The target is a DUF951 domain-containing protein. Its binding site combines a loop rich in lysine and proline, a hydrophobic patch on its strands, and a helical stretch with basic side chains.

Target sequence: MPMNLFVGDRVTLKKPHPCGSKQFTILRTGADFRIKCDGCGHEVWIPRPNLEKRIRQVTPGPNAPTQQPSQEESS

Starting antibody Fv: VH: QVQLVQSGAEVKKPGSSVKVSCKASGYVSRHLTFSWVRQAPGQGLEWIGGIFLPNIYTNYNAKFQGRVTITVDKSTTTAYMELSSLRSEDTAVYFCARIADLALYYVLDVWGQGTTVTVSS VL: DIQMTQSPSSLSASVGDRVTITCKASQSIDDDLAWYQQKPGKAPKFLIYAASILQSGVPDRFSGSGSGTDFTLTISSLQPEDFATYFCQQEYSWPLTFGQGTKLEIK

Here is the predicted structure of the unmutated complex.
């Protein structure tokens, strides 16, 4: 189930970056993501499934939808 | 094709300091990170710490905190590791290595040739 | 710190043998385990990440398995160039830690 992830969202990952930070900012979305470690600024490309399984928490950024209930369209 | 070339062997007295360099060449990303690992004679590998670009962030193994300083000169893509208050048990080969980003798996995929540091009176 | 314990410390084997080296973590590290090969007088060479994924250029006779605390490196048909010491390394948490190594001697 794809997560709703947007550029500018911050993610808390289970595993820290080698610099010690667990916080990353999403720079690009798609089948592959580009994310930036909020500690040292190191950027990494990661496939969507690999990122999604590591996310502990998402903090919505400026490009995330507002706090209205999401509209989920069923078949 | 990143290559890491380290400075030459050092012989030091107890209580002194040593500074080892590690120059990166070839295709070098602005996000290159340097890690330092040592290996005492006949022993395993021990991670000392690393320096992380672009924001120049350092992370040290607590065992070495207070005695080690890792720095980088971005203009020459050269990292330095300085270890102070040397003791005989600091005798080891000191390696620099790059941390590769393999989908958030962190491995040491490129290694320098090693620098032998001998501490003796 | 997460301690990594390898066994055996050394072993001798013949060309063509199947060799298995184990690595045990002091706590679960999921699949955050890498394997390295080191020949005398040389720097370590990266072989495997994510417990089981071979780096490009590593011969198919090498394989890795495991998750959690127990991991194995297998060489399915030992070759003369495989004489070396092998290290596992966890990258689940800091500091990075290595197993003490397994010295593989070829008879």
């Amino acid at each position: 189930m794809p997560m709703n992830l947007f550029v500018g969202d911050r993610v808390t990952l289970k595993k820290p970056h080698p610099c010690g930070s667990k916080q990353f900012t999403i720079l690009r979305t798609g089948a592959d993501f580009r994310i930036k470690c909020d500690g040292c600024g190191h950027e990494v490309w990661i496939p969507r499934p690999n990122l999604e399984k590591r996310i502990r928490q998402v903090t919505p950024g400026p490009n995330a939808p507002t706090q209205q209930p999401s509209q989920e369209e069923s078949s | 094709q990143v290559q890491l070339v380290q400075s030459g062997a050092e012989v030091k007295k107890p209580g002194s300091s040593v500074k080892v360099s590690c120059k990166a060449s070839g295709y070098v990303s602005r996000h290159l990170t340097f890690s330092w690992v040592r290996q005492a004679p006949g022993q395993g590998l021990e991670w000392i710490g690393g320096i992380f670009l672009p924001n120049i962030y350092t992370n040290y193994n607590a065992k070495f905190q207070g005695r080690v300083t890792i720095t980088v000169d971005k203009s020459t893509t050269t990292a330095y590791m300085e270890l102070s208050s040397l003791r005989s048990e600091d005798t080891a080969v000191y390696f620099c290595a790059r941390i590769a980003d393999l989908a958030l798996y962190y491995v040491l995929d490129v290694w320098g040739q090693g620098t032998t540091v001998t501490v003796s009176s | 710190d997460i301690q990594m314990t390898q066994s055996p410390s050394s072993l001798s084997a013949s060309v063509g043998d199947r060799v298995t080296i184990t690595c045990k973590a002091s706590q679960s590290i999921d699949d955050d385990l890498a394997w390295y090969q080191q020949k005398p007088g040389k720097a370590p060479k990266f072989l495997i990440y994510a417990a089981s994924i071979l780096q490009s250029g590593v011969p198919d006779r090498f394989s890795g398995s495991g998750s959690g605390t127990d991991f194995t490196l297998t060489i399915s048909s030992l070759q003369p160039e495989d004489f070396a010491t092998y290290f596992c390394q966890q990258e689940y948490s800091w500091p990075l830690t290595f197993g003490q190594g397994t010295k593989l001697e070829i008879k």

None of these binders has been made or assayed; structures and binding outcomes alike are computed. Binder residues carry H: for the heavy chain or L: for the light chain, target residues have no prefix, and numbering is sequential along each chain. Each design is compared with the parent, the best design up to that point.

Where does H:H31F/H:T33I stand against the starting Fv? In CDR-H1, H:His31 rests against His42, while H:Thr33 has no lasting contact. The design is predicted to come out ahead and becomes the parent. H:Phe31 covers Cys40, Gly41 and His42, H:Ile33 meets Pro18, and H:Asn55 gains a hydrogen bond to the Cys19 backbone. Broader nonpolar contact may explain the gain, though this comparison cannot separate the edits.

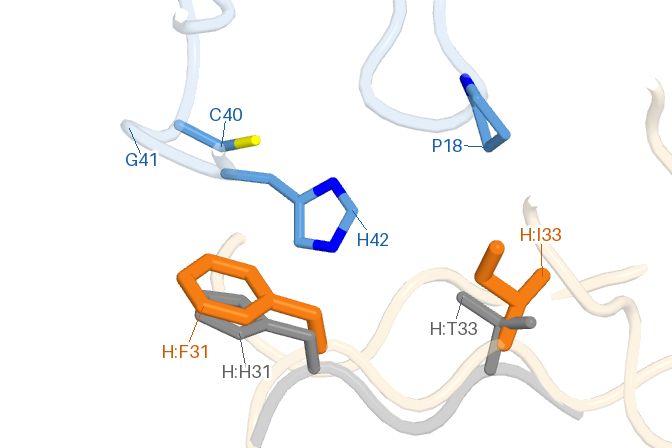
H:H31F/H:T33I near Pro18, Cys40, Gly41 and His42, with the old binder laid onto the new pose, old side chains gray, new ones orange and target residues blue. Throughout, dashed lines are the polar contacts of just the one model drawn; the description keeps to bonds found in a majority of the models.

Would H:L104Y/H:Y105D hurt the binder's modelled grip? In CDR-H3, H:Leu104 nestles against Phe24, Val44, Ile46 and Arg54, while H:Tyr105 lies against Asn50 and Arg54 and hydrogen-bonds to Lys53. Yes, predicted binding is much weaker, and the parent stays. H:Tyr104 reaches Leu13 and Ile35 but leaves Val44, and H:Asp105 trades the ring's contacts for a salt bridge with Arg54. Crowding of the hydrophobic patch, loss of the ring on the helix, or both could be responsible.

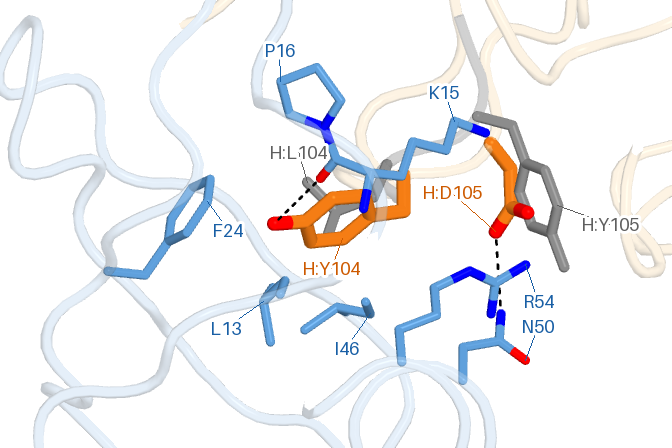
H:L104Y/H:Y105D with Leu13, Lys15, Phe24, Ile46, Asn50 and Arg54.

Could H:L104W/L:Y92D weaken the predicted interaction? H:Leu104 occupies the hydrophobic patch, and L:Tyr92 in CDR-L3 only grazes Lys15. Yes, it is expected to, so neither edit is kept. H:Trp104 adds Leu13 and His17 to the leucine's contacts, and L:Asp92 pairs with Lys14, but H:Ala103 comes off Ile46 and H:Asp101 off His42. The bulky indole may displace its neighbors, although the light-chain edit could also contribute.

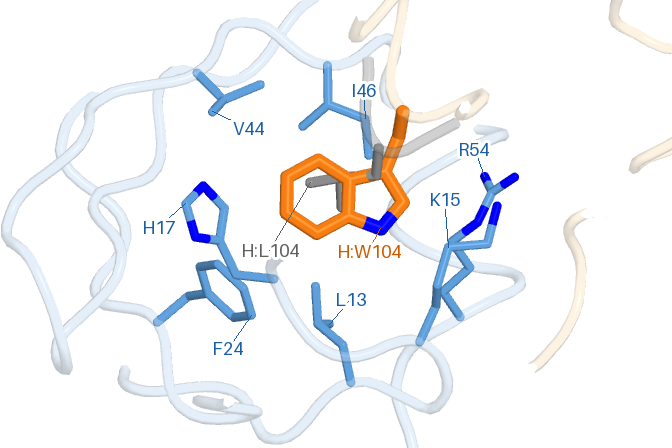
H:L104W among Leu13, His17, Phe24, Val44, Ile46 and Arg54.

True or false: H:Y106L, replacing a CDR-H3 ring that lies against Lys15 and Pro18, is predicted to bind less tightly than the parent? True, computed binding is weaker, and the edit is dropped. H:Leu106 touches the same residues, while H:Asp101 loses contact with His42. The contacts say little about why, but a wholly nonpolar side chain may be a poor neighbor for the lysine's charge.

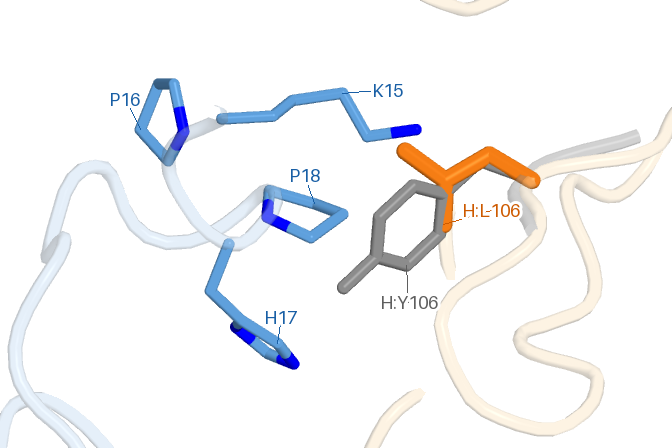
H:Y106L beside Lys15, Pro16, His17 and Pro18.

H:Y105I, replacing the tyrosine that meets Asn50, Lys53 and Arg54: keep or toss? Toss; modelled binding worsens sharply. H:Ile105 finds no stable contact, and CDR-H2 loses its hydrogen bond to Cys19 and its contact with Gly20. A short, branched side chain probably cannot lie along this polar helix as the ring does.

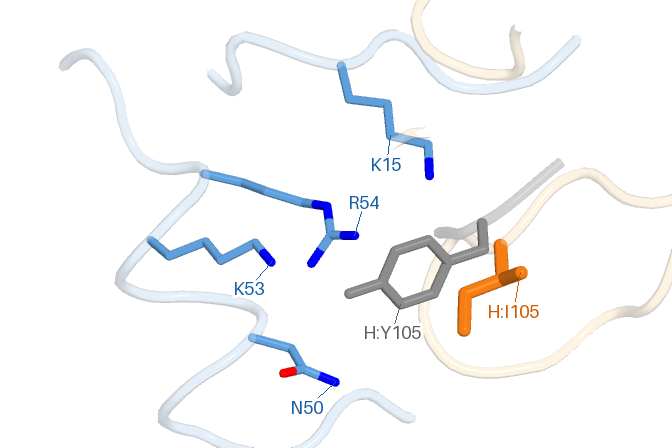
H:Y105I with Lys15, Asn50, Lys53 and Arg54.

Is it true that L:D32E would leave computed binding unaffected? L:Asp32 in CDR-L1 forms salt bridges with Lys15 and Arg54. Yes, predicted binding is essentially unchanged, and the parent is retained. L:Glu32 makes the same bridges, suggesting that charge matters more than length here.

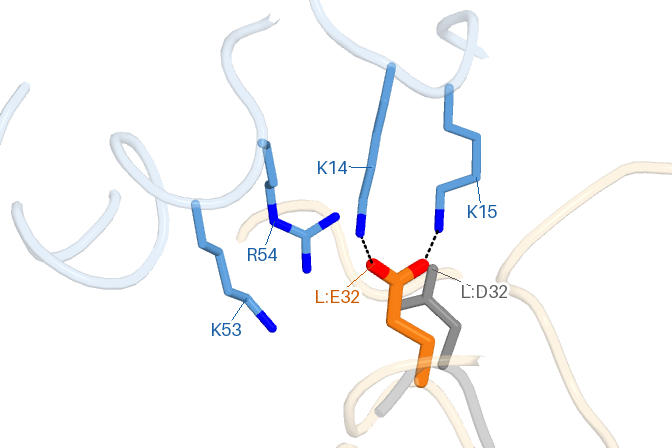
L:D32E near Lys14, Lys15, Lys53 and Arg54.

Where does H:Y106D/L:E91D stand relative to the parent? H:Tyr106 contacts Lys15 and Pro18, while L:Glu91 in CDR-L3 holds Lys15 through a salt bridge and a backbone hydrogen bond. It moves ahead in predicted binding, and both edits carry forward. H:Asp106 takes over the salt bridge, and L:Asp91 keeps the backbone bond. L:Asp32 gains bridges to Lys14 and Lys53, and H:Asp101 hydrogen-bonds to His42. Together, the edits seem to arrange negative charge more suitably around the target's lysines.

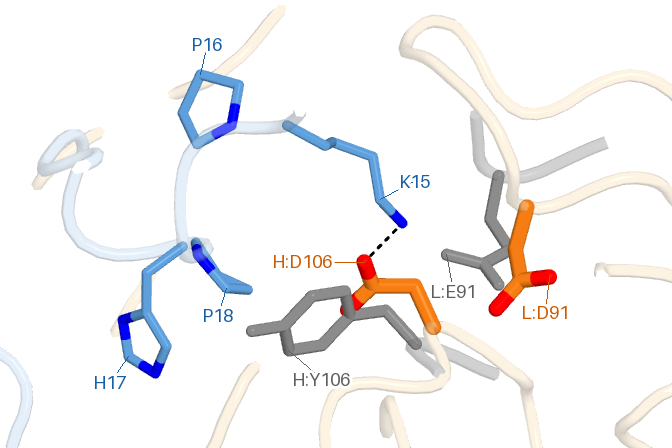
H:Y106D/L:E91D beside Lys15, Pro16, His17 and Pro18.

Would H:F31L/H:L104R loosen the binder's predicted hold? In this parent, H:Phe31 touches His42, and H:Leu104 sits against Phe24, Val44, Ile46 and Arg54. Yes, computed binding falls steeply, and the design is set aside. Its pose is too uncertain for contacts to be read. Placing a positive charge in a hydrophobic patch beside Arg54 is plausibly costly, but the lost phenyl ring may matter too.

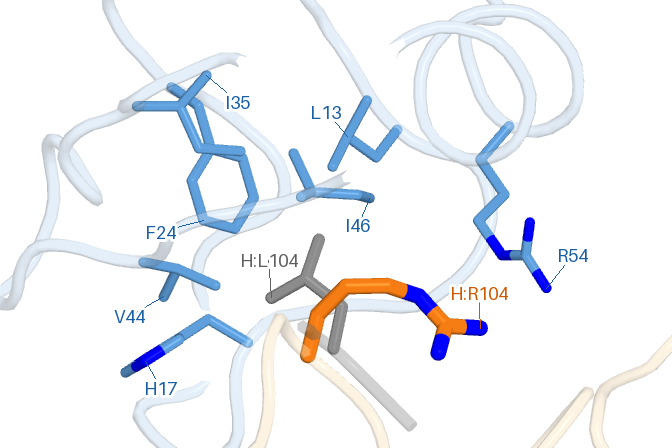
H:L104R with Leu13, Phe24, Ile35, Val44, Ile46 and Arg54.

Could H:D106P, replacing the aspartate that pairs with Lys15, weaken the modelled interaction? Yes, a large loss is predicted, so the aspartate stays. H:Pro106 hardly reaches Lys15, which pairs with L:Asp32 and L:Asp91 instead, and both H:Ala103 and H:Tyr105 let go of Asn50. Besides removing a charge, proline restricts the backbone and may reshape CDR-H3.

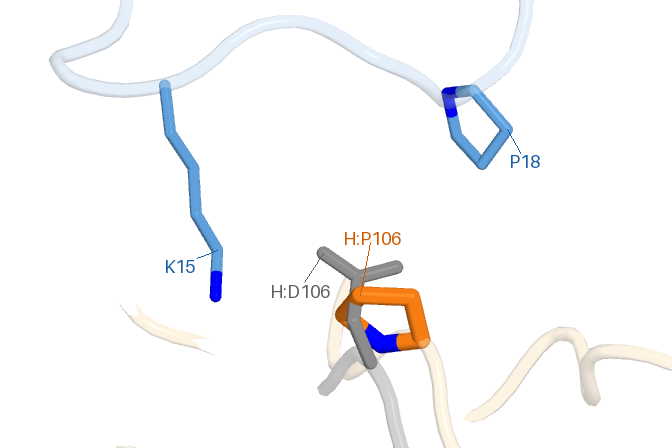
H:D106P near Lys15 and Pro18.

True or false: H:A103G/L:L96F is expected to bind less tightly than the parent? H:Ala103 touches Ile46 and makes a backbone hydrogen bond to Asn50, whereas L:Leu96 has no regular contact with the target. True, the modelled binding is weaker, and the parent stands. H:Gly103 merely brushes Val44 and Trp45, and L:Phe96 gains no firm contact. Losing the methyl group may loosen the loop, though an indirect effect of the phenylalanine cannot be excluded.

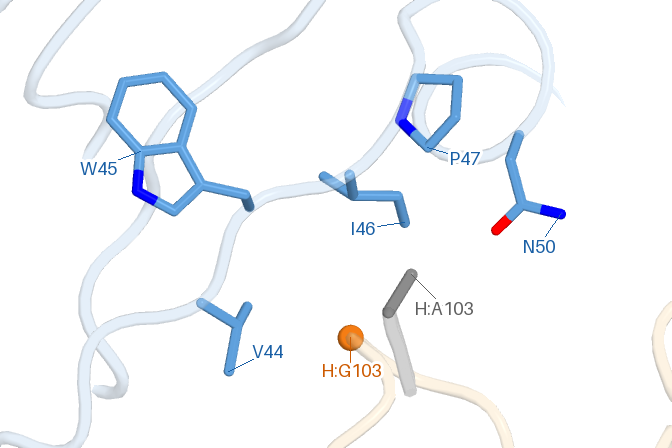
H:A103G with Val44, Trp45, Ile46 and Asn50.

H:L104Y/L:D91E: keep or toss? H:Leu104 fills the hydrophobic patch, and L:Asp91 has a backbone hydrogen bond to Lys15. Toss; predicted binding is far worse, and no reliable pose emerges. The glutamate was present in earlier parents, so suspicion falls on the larger, more polar tyrosine, but glutamate might also fit poorly alongside H:Asp106.

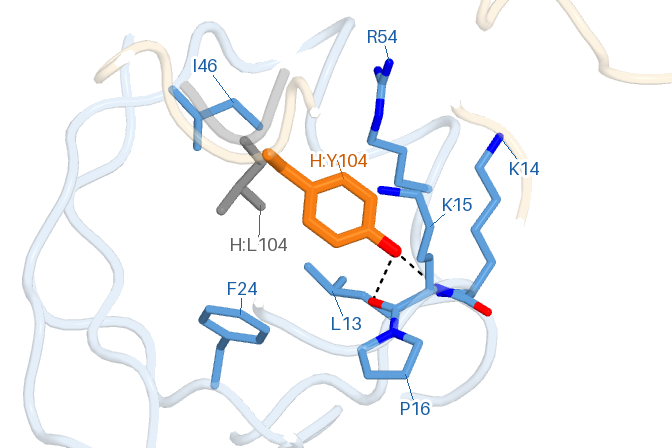
H:L104Y with Leu13, Lys15, Phe24, Ile46 and Arg54.

Is it true that H:F52M/H:Y105H would make no difference to predicted binding? H:Phe52 in CDR-H2 covers His17, Pro18, Cys19 and Cys40, and H:Tyr105 leans on Asn50. Yes, computed binding is about level, and the parent remains. H:Met52 keeps those contacts except Pro18, while H:His105 hydrogen-bonds to Asn50. Each replacement may preserve the useful chemistry: a nonpolar surface against the loops and a polar aromatic side chain against the helix.

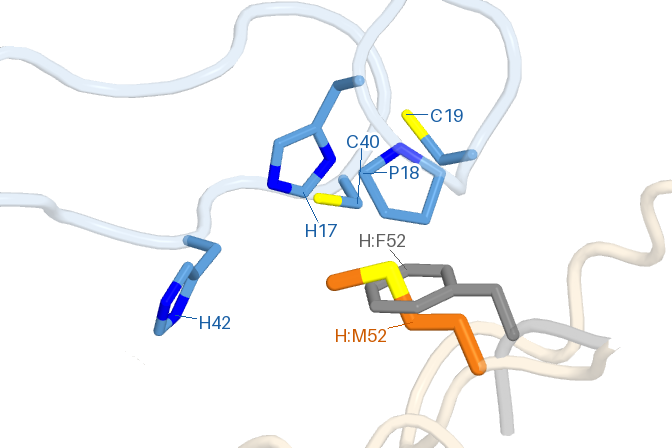
H:F52M among His17, Pro18, Cys19, Cys40 and His42.

Where does L:D91Y place against the parent? L:Asp91 meets Lys15 through a backbone hydrogen bond. The design is predicted to fall far behind and is dropped. L:Tyr91 keeps that bond, but H:Leu104 slips off Val44. So small a contact change hardly explains the loss; perhaps a bulky, neutral ring disturbs the acidic surroundings of Lys15.

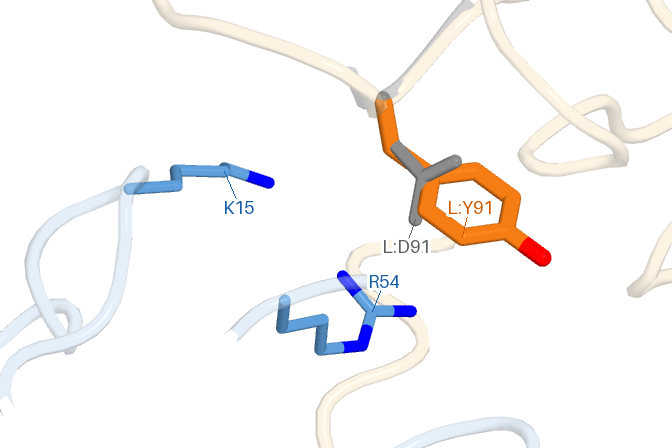
L:D91Y near Lys15 and Arg54.

Would H:Y105E/L:S93M hurt the modelled grip on the target? H:Tyr105 rests on Asn50, and L:Ser93 only skims Lys15. Yes, binding is expected to weaken greatly, and neither edit is kept. H:Glu105 forms a salt bridge with Arg54, H:Ala103 loses its bond to Asn50, and L:Met93 stays marginal. As with aspartate at this position, an ion pair appears to be a poor substitute for the ring, though each acid comes with a second edit.

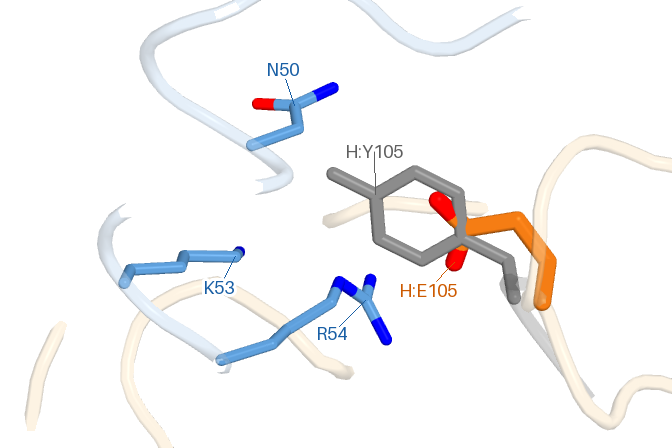
H:Y105E beside Asn50, Lys53 and Arg54.

Could H:I33T, restoring the starting threonine where isoleucine touches Pro18, weaken the computed interaction? Unlikely; it is predicted to strengthen it, and this design becomes the parent. H:Thr33 still touches Pro18, and H:Phe31 regains Cys40 and Gly41. The smaller side chain may let CDR-H1 settle closer. This also hints that H:H31F supplied the earlier gain in that loop.

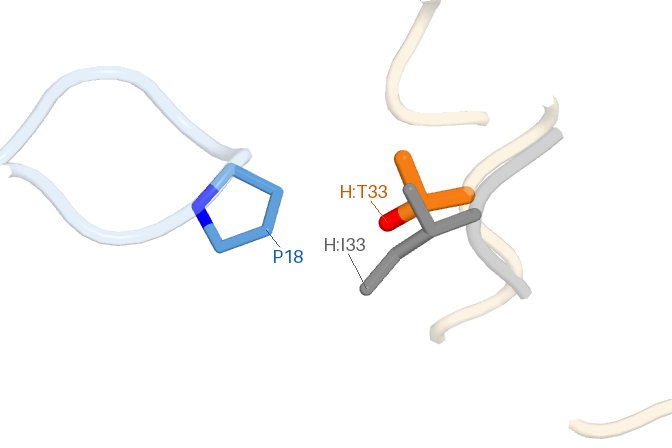
H:I33T next to Pro18.

True or false: H:T33W/H:N55I is predicted to bind less tightly than the parent? H:Thr33 touches Pro18, while H:Asn55 lies against Cys19 and hydrogen-bonds to its backbone. True, computed binding drops, and the parent is kept. H:Trp33 still meets Pro18, and H:Ile55 touches Cys19 and Cys40 but cannot make the hydrogen bond. The missing bond, the added bulk beside Pro18, or both may account for the drop.

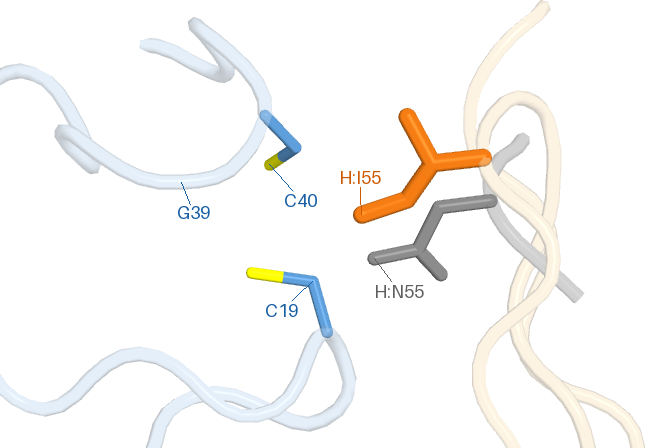
H:N55I near Cys19, Gly39 and Cys40.

The best design overall carries H:H31F/H:Y106D/L:E91D. It is predicted to bind far better than the starting Fv, and its interface is modelled with confidence.

Its sequence: VH: QVQLVQSGAEVKKPGSSVKVSCKASGYVSRFLTFSWVRQAPGQGLEWIGGIFLPNIYTNYNAKFQGRVTITVDKSTTTAYMELSSLRSEDTAVYFCARIADLALYDVLDVWGQGTTVTVSS VL: DIQMTQSPSSLSASVGDRVTITCKASQSIDDDLAWYQQKPGKAPKFLIYAASILQSGVPDRFSGSGSGTDFTLTISSLQPEDFATYFCQQDYSWPLTFGQGTKLEIK

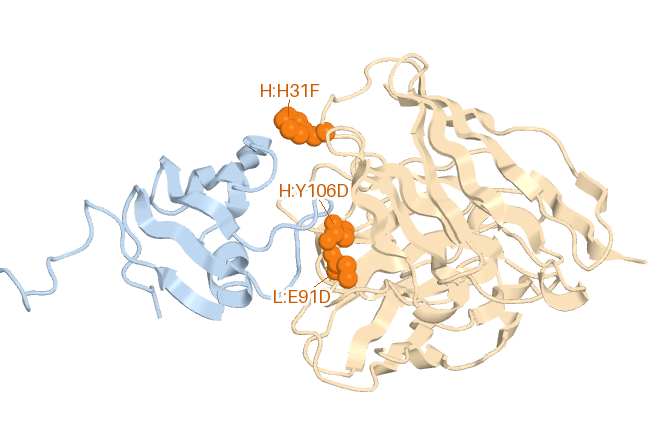
The whole final complex, with the target pale blue, the binder pale orange and the side chains that differ from the start as orange spheres.

The predictions favor a binder that matches each part of this site. On the patch formed by Phe24, Val44 and Ile46, they favor the moderate aliphatic bulk of H:Leu104, with H:Ala103 beside it. Against the helix at Asn50, they favor a polar aromatic side chain, H:Tyr105 or possibly histidine. Around Lys14, Lys15, Lys53 and Arg54, they favor acids: H:Asp106 together with L:Asp91, and either aspartate or glutamate at L:32. Across Pro18, Cys19, Cys40 and His42, they favor nonpolar contact from H:Phe31 and H:Phe52, a small H:Thr33, and the hydrogen bond from H:Asn55.

The clearest things to avoid, each a predicted loss on its own, are isoleucine at H:33 or H:105, leucine or proline at H:106, and tyrosine at L:91. Paired edits also warn, less directly, against large or charged residues at H:104, glycine at H:103 and acids at H:105, even when they add a contact or a salt bridge.